Designing a minibinder against the endonuclease VapC

The target is the tRNA(fMet)-specific endonuclease VapC from Armatimonas, or possibly one domain of it.

Target sequence: MYLLDTNHLSQLQRRGPAQEYLSARLEQVPSEQVATAIVCLEEEFRGWMSYLASLRSVEAHVQAYQRLQTLLENFNSLTVLPFDQTALDIFQELWLRRIRVSTMDLKIAAIALATDATLLTQNTGDFSRIAEHAPMLRFTDWTVMP

Starting binder, 90 residues: MNEFEEFVELFEKAKKDGDKSGMKVIIYDFEDMLADGEFDEEVIDELQDEENMSLIEEYFKEAGLGESSLKNFKVVLEEAVIELEIKKEN

The site is a mostly helical surface that includes the target's Trp48 and Tyr51, its charged Arg14, Arg15, Glu43 and Arg67, and its polar Gln11 and Gln122. The binder meets it mainly with helices 2 and 5. Every structure and effect described here comes from computer prediction, not measurement.

Each mutant is made from and compared with the incumbent, the best design so far. Mutations are always in the binder.

1. What happens with aspartate in place of both Tyr28 and Ser68? Computed binding goes down sharply. Tyr28 lies against the target's Ser10 and Arg14, while Ser68 hydrogen-bonds to the target's Gln122 and Thr143. The mutant cannot be placed reliably, so its contacts are unknown, and neither mutation can be singled out.

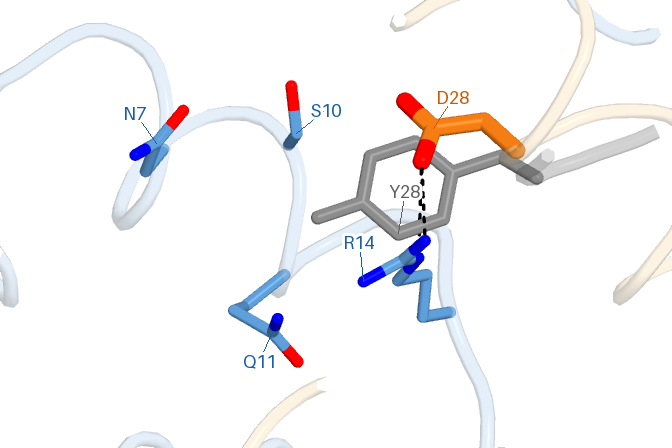
Aspartate in place of Tyr28 near the target's Ser10 and Arg14, with the old side chain gray, the new one orange and target residues blue. Throughout, dashed lines are the polar contacts of just the one model drawn; the text goes by what most predictions agree on, which may be fewer bonds.

2. How about glutamate in place of Ser21, with tryptophan in place of Glu31? The pair is strongly disfavored by the calculation. Ser21 hydrogen-bonds to the backbone of the target's Glu43, whereas Glu31 only grazes the target's Arg14. Added negative charge near Glu43 may be the trouble, but no dependable model of the complex emerges to show it.

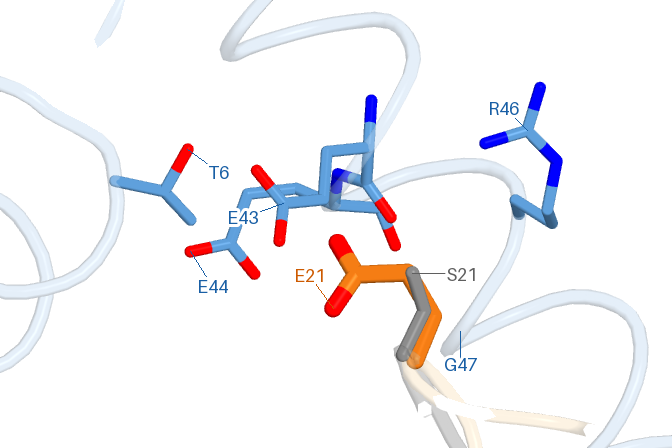
Glutamate in place of Ser21, overlaid on the earlier design's pose near the target's Glu43 and Arg46.

3. What does tryptophan in place of Val75 do? It is predicted to be beneficial. Valine in this helix 5 position touches the target's Pro17, and tryptophan also reaches the target's Gly16. The broad ring probably covers this loop and helix end better, although some polar contacts elsewhere are lost. This mutant becomes the incumbent.

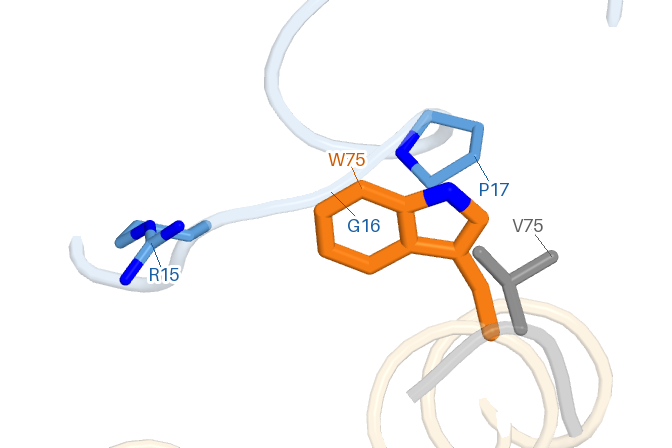
Tryptophan in place of Val75 beside the target's Arg15, Gly16 and Pro17.

4. And glutamate in place of both Met33 and Asn72? This mutant is predicted to bind far worse. Position 33 stays peripheral. Asn72 hydrogen-bonds to the target backbone at Arg15 and Ala18, while glutamate gives up Ala18 for the target's Gln11 and Arg14. Despite new salt bridges, the binder's Ser68 and Trp75 lose contacts, suggesting that helix 5 is unsettled, though the mutations are not tested separately.

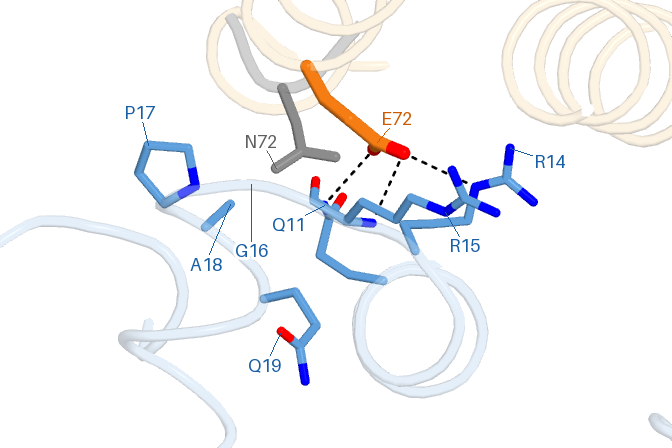
Glutamate in place of Asn72 near the target's Gln11, Arg14, Arg15 and Ala18.

5. What follows from glutamate in place of Ser69? It is expected to reduce affinity greatly. Serine hydrogen-bonds to the target's Gln11 and Gln122, and glutamate keeps only the latter. The binder's nearby Gly66 and Ser68 also let go of that glutamine, so the longer, charged side chain seems to disrupt a close-fitting polar network.

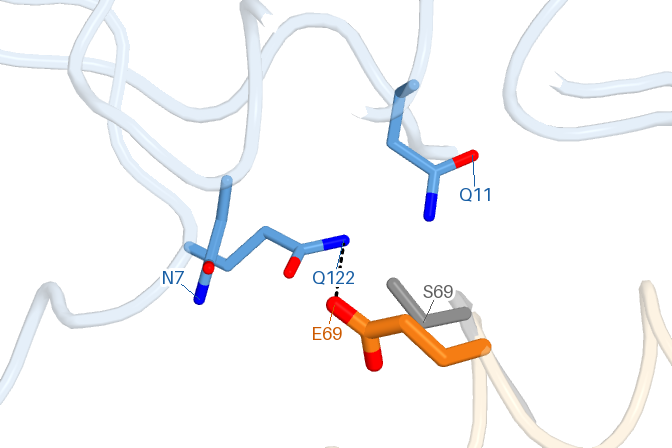
Glutamate in place of Ser69 among the target's Asn7, Gln11 and Gln122.

6. Does glutamate in place of Asp29 make a difference? Computed binding goes up. This helix 2 residue loses its hydrogen bond to the target's Tyr51, but still lies against that ring, keeps its salt bridge to the target's Arg67 and now reaches the target's Trp48. The extra methylene plausibly adds nonpolar contact while preserving the charge pairing. The mutation joins Trp75 in the incumbent.

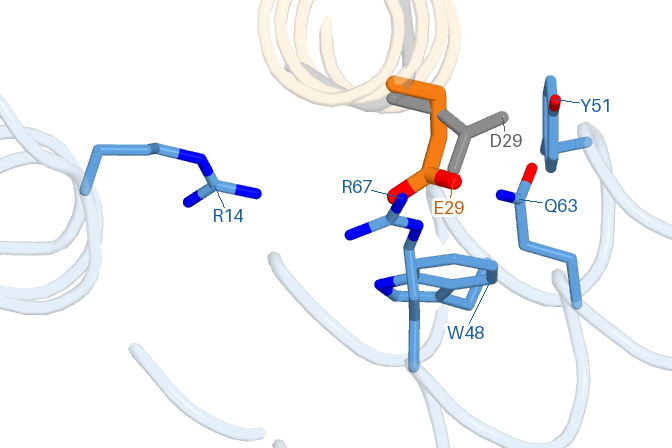
Glutamate in place of Asp29 near the target's Trp48, Tyr51 and Arg67.

7. What comes of tryptophan in place of Glu9? It is predicted to be neutral. Glu9, in helix 1, has no consistent partner in this incumbent. Tryptophan leans against the target's Arg56, but the added contact brings no evident gain and is not kept.

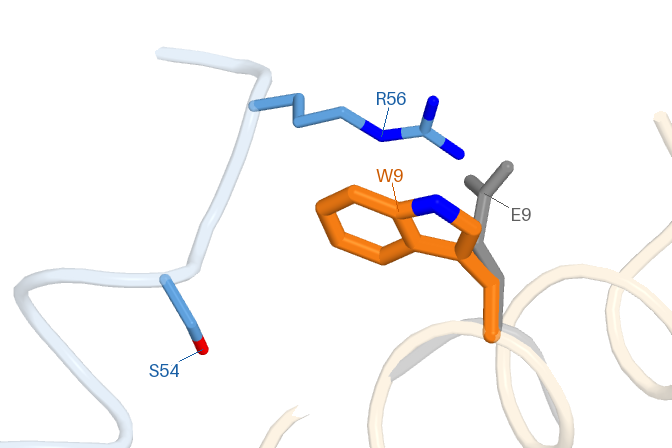
Tryptophan in place of Glu9 near the target's Ser54 and Arg56.

8. How does glutamine in place of Met33 fare? Computed binding holds level, and methionine stays. Both side chains merely brush the target's Gln63, so their difference in polarity probably matters little.

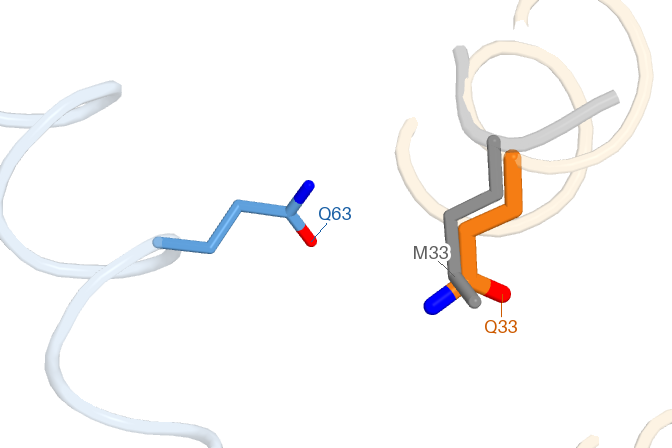
Glutamine in place of Met33 near the target's Gln63.

9. What about proline in place of Glu38? The calculation neither favors nor disfavors it, and it is set aside. This loop position loses its hydrogen bond to the target's Gln63 while helix 2 gains contacts elsewhere. Either the bond is worth little or the changes cancel.

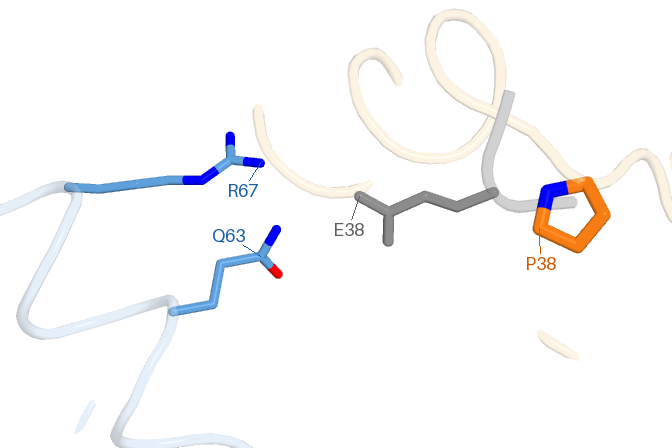
Proline in place of Glu38 near the target's Gln63 and Arg67.

10. What is the effect of methionine in place of Leu10? The mutant is predicted to bind about as well, leaving the incumbent unchanged. Leucine touches the target's Ser54 and methionine touches the target's Tyr51 instead, apparently an even trade between similarly sized nonpolar residues.

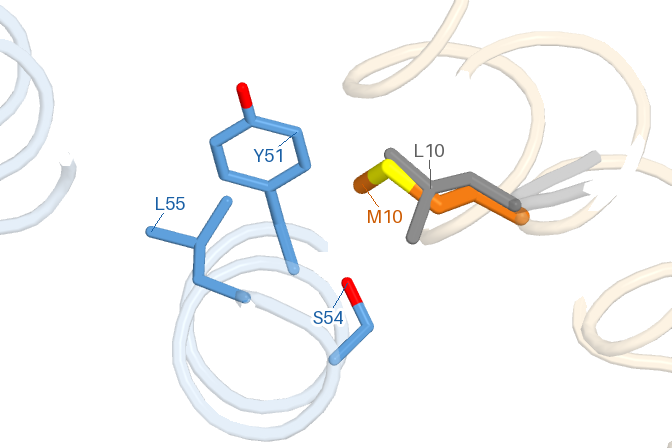
Methionine in place of Leu10 near the target's Tyr51 and Ser54.

11. And alanine in place of Ser21? Little change in affinity is expected, so serine remains. Both rest against the target's Arg46. The serine makes no hydrogen bond to the target in this incumbent, which may be why its hydroxyl is dispensable.

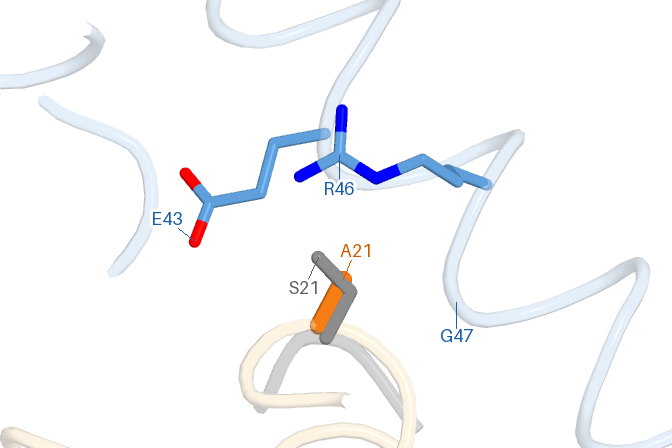
Alanine in place of Ser21 near the target's Glu43 and Arg46.

12. What happens with proline in place of both Gly22 and Val25? The combination is expected to enhance affinity. Gly22 scarcely meets the target, whereas Pro22 sits against the target's Ser50 and Tyr51. Pro25 keeps valine's contacts with the target's Gly47, Trp48 and Tyr51, and the hydrogen bond to Ser50 passes from the binder's Asp19 to its Ser21. Proline often disrupts helices, but near the start of helix 2 these compact rings may fit the aromatic patch well. Their separate contributions are unknown, and both enter the incumbent.

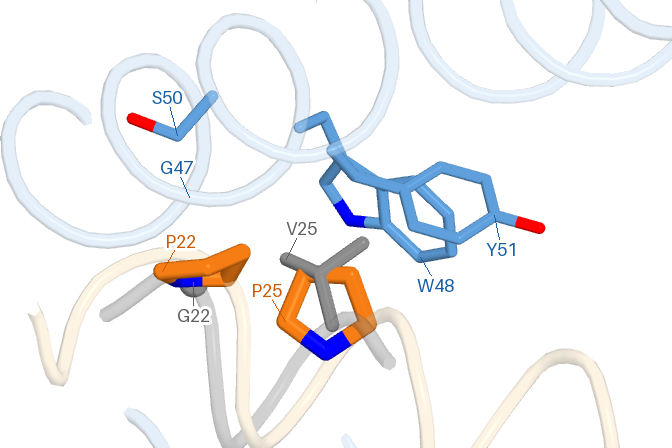
Proline in place of Gly22 and Val25 beside the target's Gly47, Trp48, Ser50 and Tyr51.

13. How does tyrosine in place of Asn72 turn out? It is predicted to be strongly deleterious. The ring touches the target's Arg15 and Gly16, but asparagine's hydrogen bonds to the target backbone vanish, along with polar contacts elsewhere. Together with mutant 4, this suggests that the site suits a short amide.

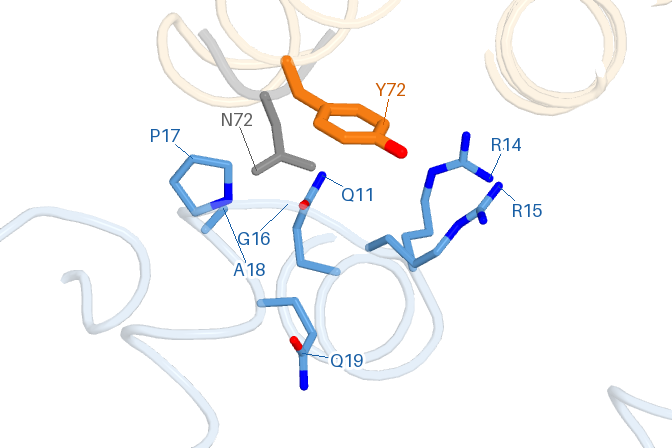
Tyrosine in place of Asn72 near the target's Arg15, Gly16 and Ala18.

14. What about asparagine in place of Pro22, with leucine in place of Ser69? Computed binding goes down steeply. Asn22 retains proline's contacts and adds hydrogen bonds to the target's Ser54 and Tyr51 backbone. Leu69 touches the target's Asn7, Gln11 and Gln122 but cannot make serine's hydrogen bonds. Mutant 5 makes position 69 the likelier cause, though losing the proline may also matter.

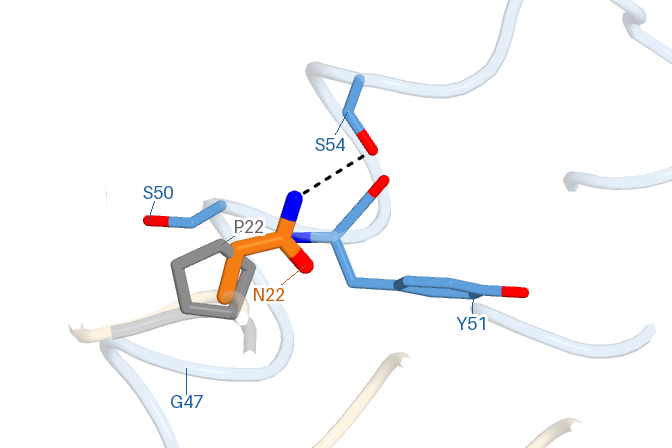
Asparagine in place of Pro22 near the target's Ser50, Tyr51 and Ser54.

15. What do alanine in place of Gly64 and leucine in place of Ser68 bring? The calculation heavily disfavors them and finds no trustworthy binding arrangement. The backbone of Gly64, in a loop, hydrogen-bonds to the target's Asn7. Alanine might strain that loop, and leucine lacks a hydroxyl for the target's Gln122 and Thr143, but either explanation is conjecture.

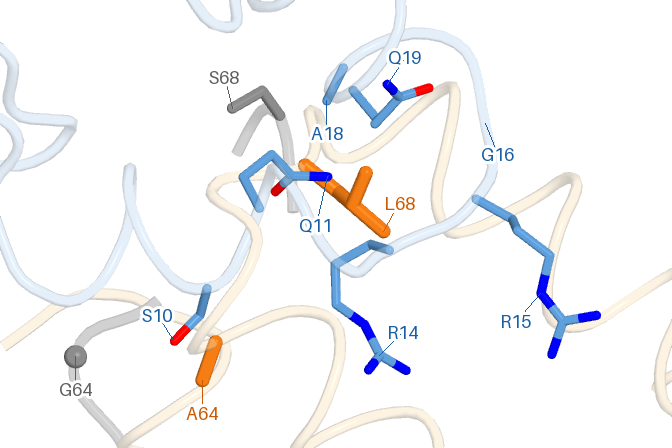
Alanine in place of Gly64 and leucine in place of Ser68, overlaid on the earlier design's pose near the target's Gln11, Arg14 and Ala18.

16. What does aspartate in place of Ser68 do alone? This mutant is predicted to bind worse. Serine's hydrogen bonds to the target's Gln122 and Thr143 disappear, as does the bond from the binder's Gly66 to that glutamine. The new carboxylate also lies near the target's Asp141, which probably repels it. The drop is smaller than in mutant 1, hinting that Tyr28 matters too, although the incumbents differ.

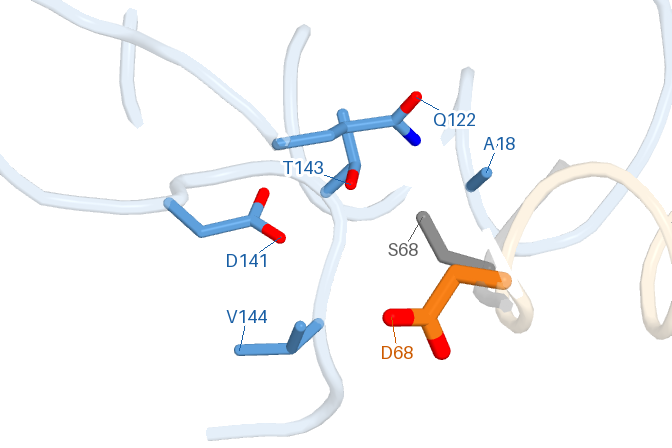
Aspartate in place of Ser68 near the target's Gln122, Asp141 and Thr143.

17. How about tyrosine in place of Ser21, with tryptophan in place of Glu31? The pair is predicted to be neutral and is not adopted. Tyr21 hydrogen-bonds to the target's Arg46, where serine bonds to the target's Ser50. Trp31 lies against the target's Arg14, replacing a salt bridge. Since both positions accept bulk here, the charge of Glu21 is the likelier problem in mutant 2, though that comparison also spans different incumbents.

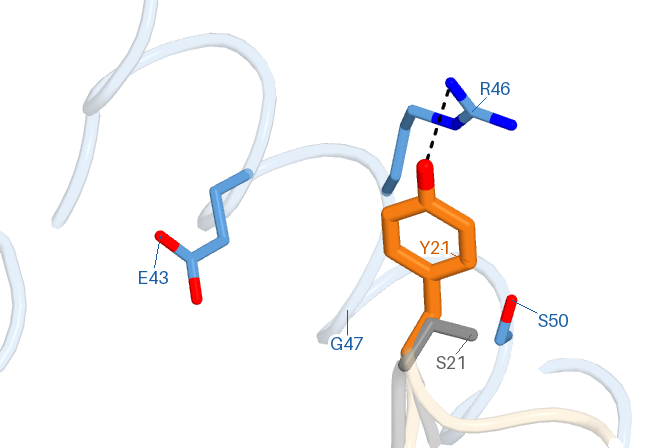
Tyrosine in place of Ser21 near the target's Glu43, Arg46 and Ser50.

The best design overall is mutant 12, which carries Pro22, Pro25, Glu29 and Trp75 and is predicted to bind far better than the start, with a confidently modelled interface.

Final sequence: MNEFEEFVELFEKAKKDGDKSPMKPIIYEFEDMLADGEFDEEVIDELQDEENMSLIEEYFKEAGLGESSLKNFKWVLEEAVIELEIKKEN

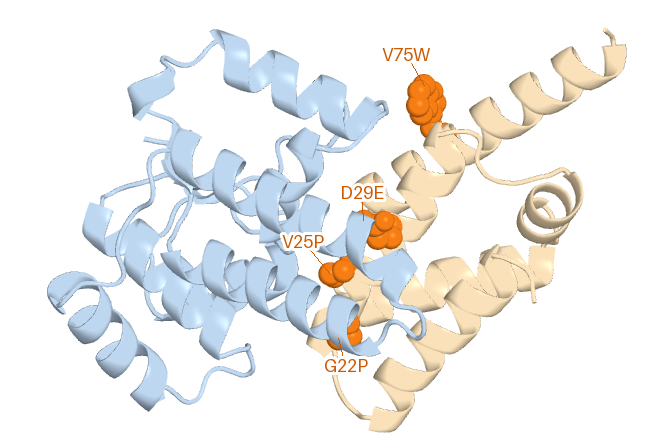
The final complex, with the target pale blue, the binder pale orange and side chains that differ from the start as orange spheres.

What does this target want from a binder? Along helix 2, the predictions favor prolines together at 22 and 25 against the target's aromatic patch, and glutamate at 29 reaching the target's Trp48 and Arg67. The binder's Tyr28 and Asp32 meet the target's Arg14, and its Lys24 pairs with the target's Glu43, though none is tested alone. Binder positions 9, 10, 33 and 38 tolerate the single mutations tried.

Along helix 5, the predictions favor a large aromatic at 75 over the target's Gly16 and Pro17, and small, uncharged hydrogen-bonding side chains in Ser68, Ser69 and Asn72. They argue against added bulk or negative charge at those three polar positions, and probably against an acid at 21, even on a surface so rich in arginine.